The target is a Zn-ribbon domain-containing OB-fold protein from Nocardiaceae.

Target sequence: MATVRQPDRRLVGEDWYRQTAAGIELLVSDCNTCGRRWFPPRRACSSCASTDLTRTHTGARGIAYASSKVHVGGAPWPKEYVLSYIDIDGVRVLMHTDSDQALAPDTPVTVALGHIGTDGTTELWSYTAHPVSNDVESPEVTS

Starting nanobody, numbered sequentially rather than by an antibody scheme: EVQLVESGGGVVQPGGSLRLSCVASRIILRYADMAWYRQTPGNQRDWLATIYRSGSTRYADSVKGRFTVSRDNAKNTVYLQMNSLRPEDTALYYCRDMWPDYWGQGTLVTVSS

Here is the predicted structure of the unmutated complex.
Amino acid sequence: MATVRQPDRRLVGEDWYRQTAAGIELLVSDCNTCGRRWFPPRRACSSCASTDLTRTHTGARGIAYASSKVHVGGAPWPKEYVLSYIDIDGVRVLMHTDSDQALAPDTPVTVALGHIGTDGTTELWSYTAHPVSNDVESPEVTS
Amino acid sequence: EVQLVESGGGVVQPGGSLRLSCVASRIILRYADMAWYRQTPGNQRDWLATIYRSGSTRYADSVKGRFTVSRDNAKNTVYLQMNSLRPEDTALYYCRDMWPDYWGQGTLVTVSS
Repeated sequence: MATVRQPDRRLVGEDWYRQTAAGIELLVSDCNTCGRRWFPPRRACSSCASTDLTRTHTGARGIAYASSKVHVGGAPWPKEYVLSYIDIDGVRVLMHTDSDQALAPDTPVTVALGHIGTDGTTELWSYTAHPVSNDVESPEVTS
Repeated sequence: EVQLVESGGGVVQPGGSLRLSCVASRIILRYADMAWYRQTPGNQRDWLATIYRSGSTRYADSVKGRFTVSRDNAKNTVYLQMNSLRPEDTALYYCRDMWPDYWGQGTLVTVSS
């Protein structure tokens, strides 16, 4: 019986996020002293050195701050892929982006589980940015 | 350079309400994360609430349920609605642009016993 074989899948960085019905929510450290927020989570605030931090999660929606298409990838990454800095609830996070082209600034995204690379026959999956449609036409930009 | 101007402070009875405003200039508030702080004499400024550019909010435990931070990007203004005010809420209230680190001049709130 000929079938389409599904590759094995491995989660990367799973200690730094949770999956919900709304998408992927990132684990952050909230400084109770200065009000700043940090990703990945940490034991001391990088702004004020306080150790009075609470671990919480972001929402699953963000805004592209900067985006670039990478043309020189090496295993386990694709030959070409998009990386973006995404602003999510007070943190700026670099992540793989489900797009053929770099995102325009201020493109709304959702964060969801996505394929980021392949190690042998095993797919690597982690938090990725997924652009949301909008009514404003944006030019496609490649670097 | 960024300028933040707080207003709406005054004298109010315990249990009363006030709404503070923070008008920003030389920034586009839509791209800013903004926060409110307060300070009593001889103490450091205490963080109260943050509103992110996404509209998401965080509150210090001391004000959760009583204070609400909001924004109006068209007016380049951030608000702090303060309800169920107590004498210990008497302080100078500051608006802050979290990045880069800019502060307003403060507006005084007095809750008379």

All structures and binding effects here are predictions from computer models, not measurements.

## Design 1: position 99

The binder's W99, in CDR3, only grazes target R36. Does W99->F compromise predicted recognition of the target?

No, predicted recognition improves, and this becomes the baseline. F99 rests against target D87, V91 and R92. Binder D33 gains packing on target D89, while binder M98 stops packing on target R36. The gain probably comes from seating an aromatic ring on this new patch.

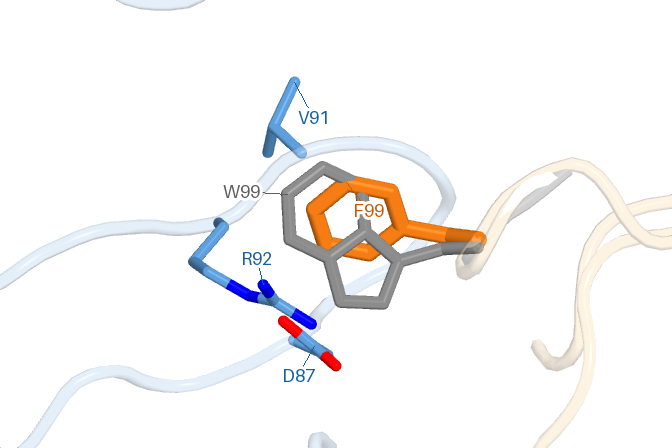
W99->F beside target D87, V91 and R92, with the old binder laid onto the new pose (old side chain gray, new orange, target blue). Each close-up shows one of several predicted models, with close polar atoms joined by dashes; only those that persist from model to model count as bonds in the text.

## Design 2: positions 33 and 54

Binder D33, in CDR1, hydrogen-bonds to the backbone of target G90 and presses against the like-charged D89. Binder S54, in CDR2, hydrogen-bonds to that same D89. Is D33->W with S54->G deleterious to modelled binding?

Yes, severely, and the baseline stays. No reliable pose emerges. Tryptophan may crowd the target loop, and glycine gives up a hydroxyl, but we cannot separate the two effects.

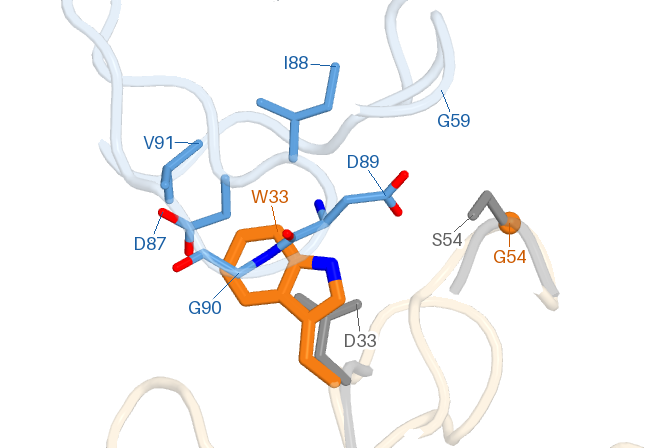
D33->W and S54->G laid onto the earlier pose, near target D87 through V91.

## Design 3: position 100

Binder P100, in CDR3, has no lasting contact with the target. What verdict would you give P100->D?

Favourable; predicted binding goes up, and we keep the mutation. D100 makes no lasting contact either, although binder D33 now packs on target G90. The contacts explain little here; removing proline may let CDR3 settle differently.

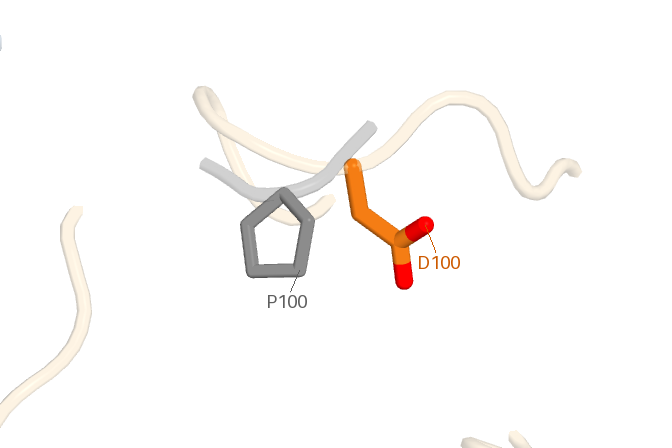
P100->D, with the old binder laid onto the new pose and no target residue near enough to draw.

## Design 4: position 31

Binder Y31, in CDR1, lies against target I63 and D106. Does Y31->F compromise recognition?

No, predicted recognition is essentially unaffected, and the baseline keeps tyrosine. F31 touches the same two residues, which suggests that the hydroxyl adds little.

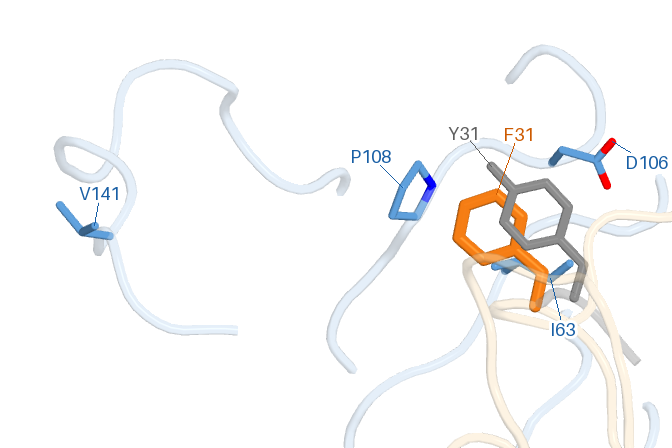
Y31->F near target I63 and D106.

## Design 5: positions 54 and 99

Binder S54 hydrogen-bonds to target D89, and binder F99 lies on target D87, G90, V91 and R92. Is S54->V with F99->W deleterious?

No; it is predicted to be advantageous, and both mutations enter the baseline. The pose shifts. V54 packs on target R61 and I63 and makes a backbone hydrogen bond to R61, while W99 covers the same four residues as F99.

Binder R53 gains packing on target I63 and salt bridges to D87 and D106. Binder Y31 leaves target I63, and binder D33 moves away from the like charge of target D89. Valine plausibly suits the nonpolar surface around I63, though neither mutation can take sole credit. Either aromatic ring can evidently occupy position 99.

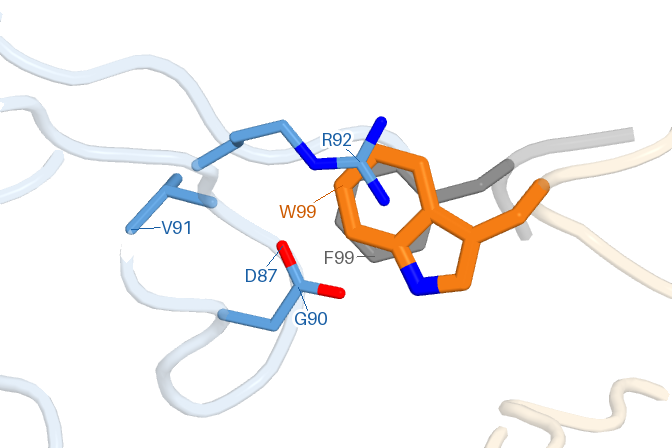
F99->W against target D87, G90, V91 and R92.

## Design 6: position 56

Binder S56, in CDR2, hydrogen-bonds to target D89. What verdict would you give S56->R?

Strongly unfavourable; predicted binding falls steeply, and the baseline stands. The model finds no trustworthy pose. Although arginine complements aspartate in charge, it is probably too long for a site where a short side chain already reaches its partner.

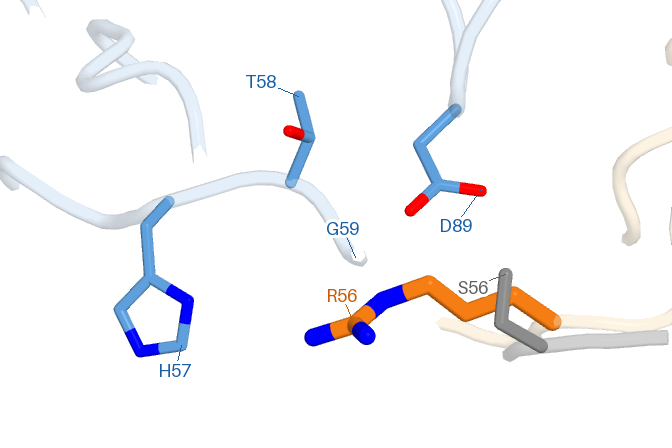
S56->R near target H57, T58, G59 and D89.

## Design 7: positions 29 and 56

Binder L29, in CDR1, makes no consistent target contact, while binder S56 has its hydrogen bond to target D89. Does L29->S with S56->N compromise recognition?

No, predicted recognition improves, and both are carried forward. N56 keeps the hydrogen bond and adds packing on target D89, while S29 remains off the interface. A compact amide seems well matched to this carboxylate, but an indirect contribution from S29 remains possible.

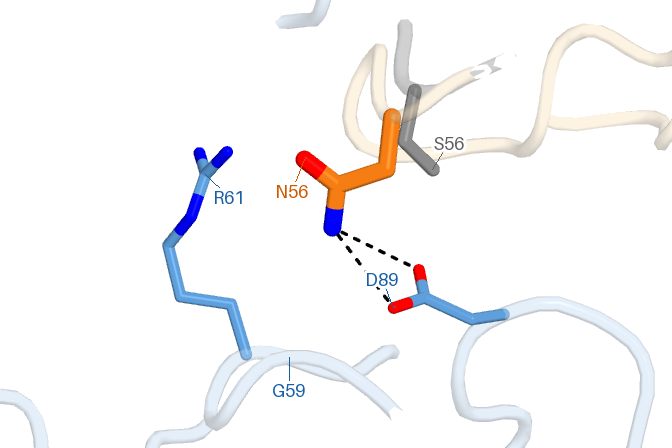
S56->N near target G59, R61 and D89.

## Design 8: positions 31 and 52

In the current baseline, binder Y31 touches target I63 and D106, and binder Y52, in CDR2, covers target D89 and G90. Is Y31->I with Y52->D deleterious?

Yes, predicted binding is far weaker, and we keep neither. I31 has no stable contact, and D52 puts a negative charge beside target D89. The pose shifts, costing binder W47 its packing on target C34 and binder R58 its packing on target D30. Trading a ring for charge repulsion is a likely cause, though position 31 may contribute.

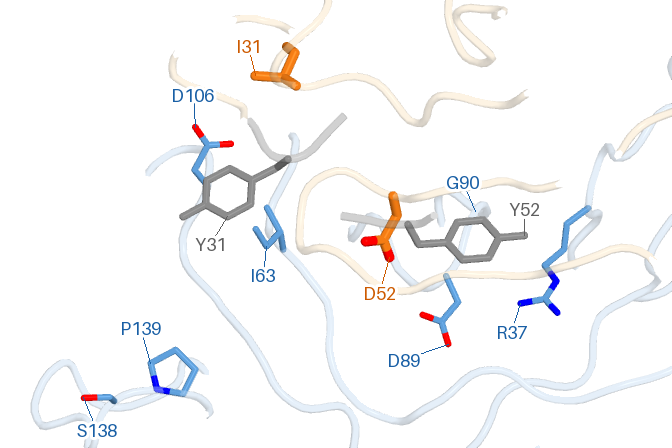
Y31->I and Y52->D, with target I63, D89, G90 and D106.

## Design 9: positions 31 and 57

Binder Y31 rests on target I63 and D106, whereas binder T57, in CDR2, has no persistent contact. What verdict would you give Y31->F with T57->I?

Neutral; predicted binding is about flat, and the baseline is unchanged. Neither new side chain holds a target contact, so the packing at position 31 appears dispensable.

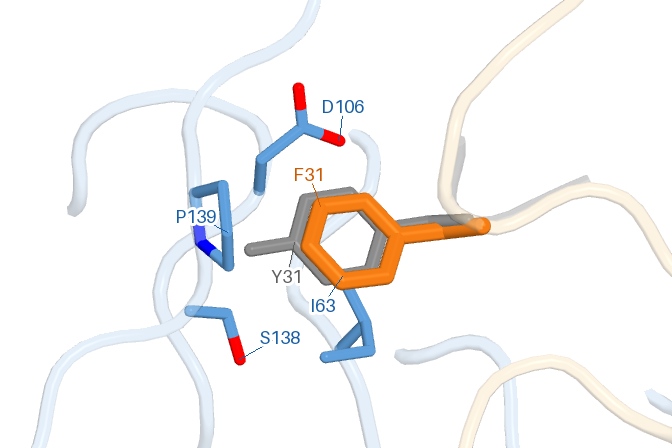
Y31->F near target I63, D106, S138 and P139.

## Design 10: positions 31 and 53

Binder Y31 and R53 both touch target I63 and D106, and R53, in CDR2, forms salt bridges with target D87 and D106. Does Y31->F with R53->A compromise recognition?

No, predicted recognition is much the same, and the baseline stays. F31 retains the ring's contacts, while A53 merely brushes target I63. Both salt bridges vanish at little apparent cost, perhaps because pairing these charges barely repays removing them from water.

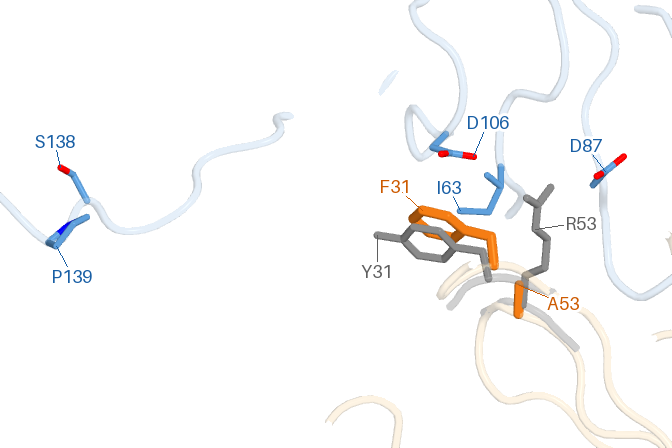
Y31->F and R53->A near target I63, D87 and D106.

## Design 11: positions 53 and 98

Binder R53 packs on target I63 and pairs with D87 and D106. Binder M98, in CDR3, again packs on target R36 and hydrogen-bonds to it through the backbone. Is R53->N with M98->P deleterious?

Yes, predicted binding drops, and neither is kept. N53 still touches target I63 and bonds to the backbone of D87, but P98 loses hold of the target. Binder D101 loses its salt bridge to target R36, and binder Y37 its hydrogen bond to target C34. New packing of binder R58 on target G35, and relief of the like-charge approach between binder R96 and target R36, do not compensate.

Since alanine is tolerated at 53, suspicion falls on proline, which restricts the backbone and lacks an amide hydrogen.

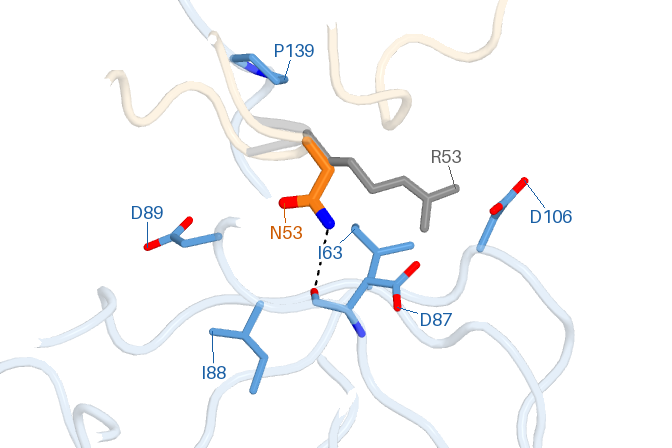
R53->N near target I63, D87 and D106.

## Design 12: positions 52 and 58

Binder Y52 covers target D89 and G90. Binder R58, also in CDR2, packs on target D30 and the like-charged R37, forms a salt bridge with D30, and hydrogen-bonds to the backbone of G35. What verdict would you give Y52->H with R58->F?

Very unfavourable; predicted binding falls sharply, so the baseline remains. No dependable pose is found. Phenylalanine cannot supply arginine's polar bonds, and histidine offers a smaller ring, so either could be responsible.

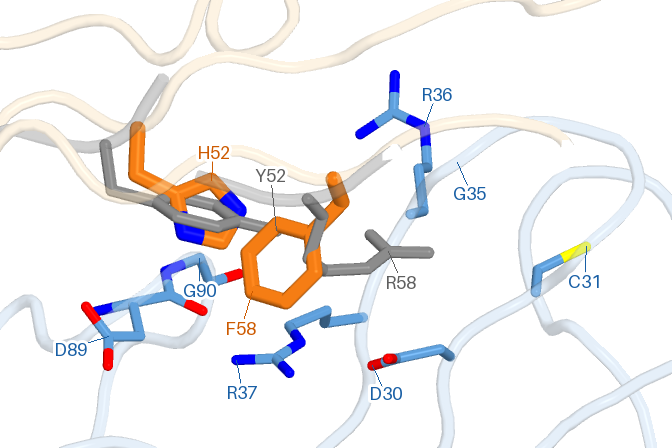
Y52->H and R58->F near target D30, G35, R37, D89 and G90.

## Design 13: position 33

Binder D33 now only skims target G90. Does D33->N compromise recognition?

Yes, predicted recognition is badly compromised, and aspartate stays. N33 skims target G90 just as before, so the contacts offer no explanation. The carboxylate might help organise the binder's own loops.

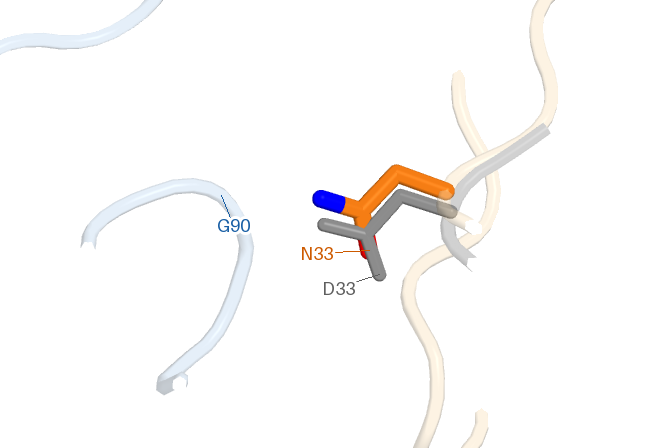
D33->N beside target G90.

## Design 14: position 31

Binder Y31 still lies on target I63 and D106. Is Y31->F alone deleterious in this baseline?

No, it is predicted to be about neutral, and we retain tyrosine. F31 makes no sustained contact, while binder R53 gains packing on target D106. Position 31 again looks peripheral.

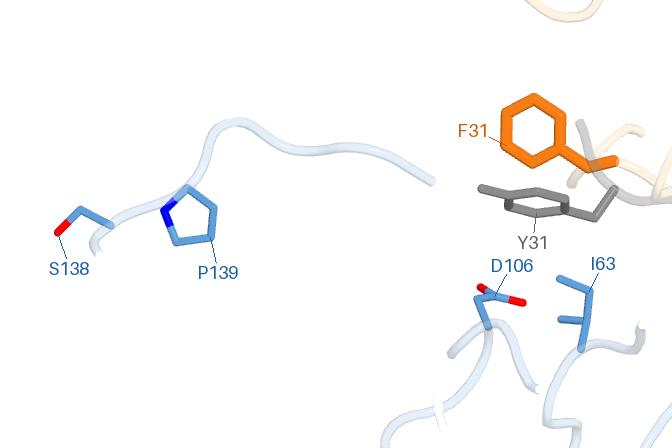
Y31->F with target I63, D106, S138 and P139.

## Design 15: positions 52 and 58

Binder Y52 sits over target D89 and G90, and binder R58 engages target D30, G35 and R37. What verdict would you give Y52->L with R58->N?

Strongly unfavourable; predicted binding drops far below the baseline, which stands. No credible pose appears. Leucine lacks a flat ring, and asparagine lacks arginine's reach and charge. At least one of the original residues seems important, but we cannot say which.

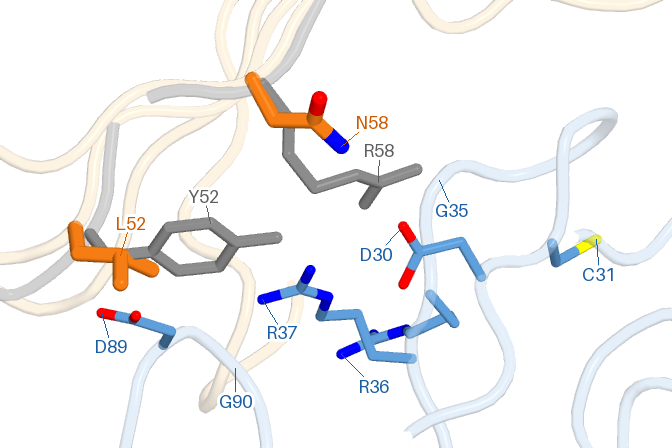
Y52->L and R58->N laid onto the earlier pose, near target D30, G35, R37, D89 and G90.

## What the target asks of a binder

The best overall is design 7, which has a confidently modelled interface and is predicted to bind far better than the start. It carries L29->S, S54->V, S56->N and P100->D, with tryptophan restored at 99.

Its sequence: EVQLVESGGGVVQPGGSLRLSCVASRIISRYADMAWYRQTPGNQRDWLATIYRVGNTRYADSVKGRFTVSRDNAKNTVYLQMNSLRPEDTALYYCRDMWDDYWGQGTLVTVSS

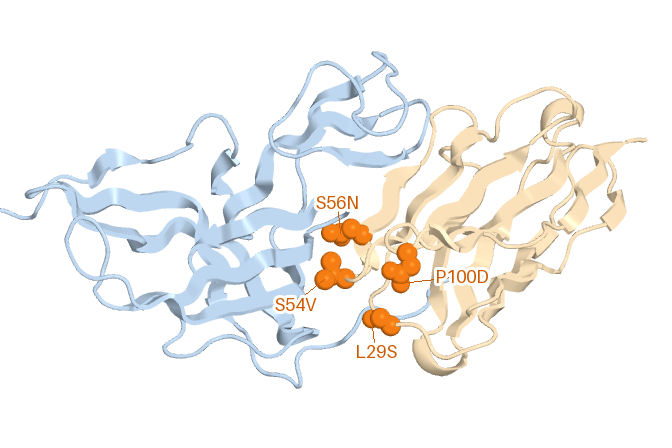
The whole final complex, with the target pale blue, the binder pale orange and side chains that differ from the start as orange spheres.

Around the target's D87 to R92 stretch, the predictions favor aromatic cover from binder Y52 and from W or F at 99, with a compact hydrogen-bonding side chain such as N56 facing target D89. Nearby, the small hydrophobic V54 sits against target R61, G62 and I63.

Around target D30 to R37, they favor keeping binder R58 for its salt bridge and hydrogen bond, and binder M98 and D101 to hold target R36. The binder's framework residues Y37 and W47 meet target C34, with W47 also on G35, though neither is tested by mutation.

They also favor aspartate at binder positions 33 and 100, despite little or no direct contact. Binder positions 31, 53 and 57 appear to allow some freedom. Avoid arginine at 56, asparagine or tryptophan at 33, and replacing Y52 and R58 together. On the evidence of paired mutations, also avoid proline at 98 and a negative charge at 52, beside target D89.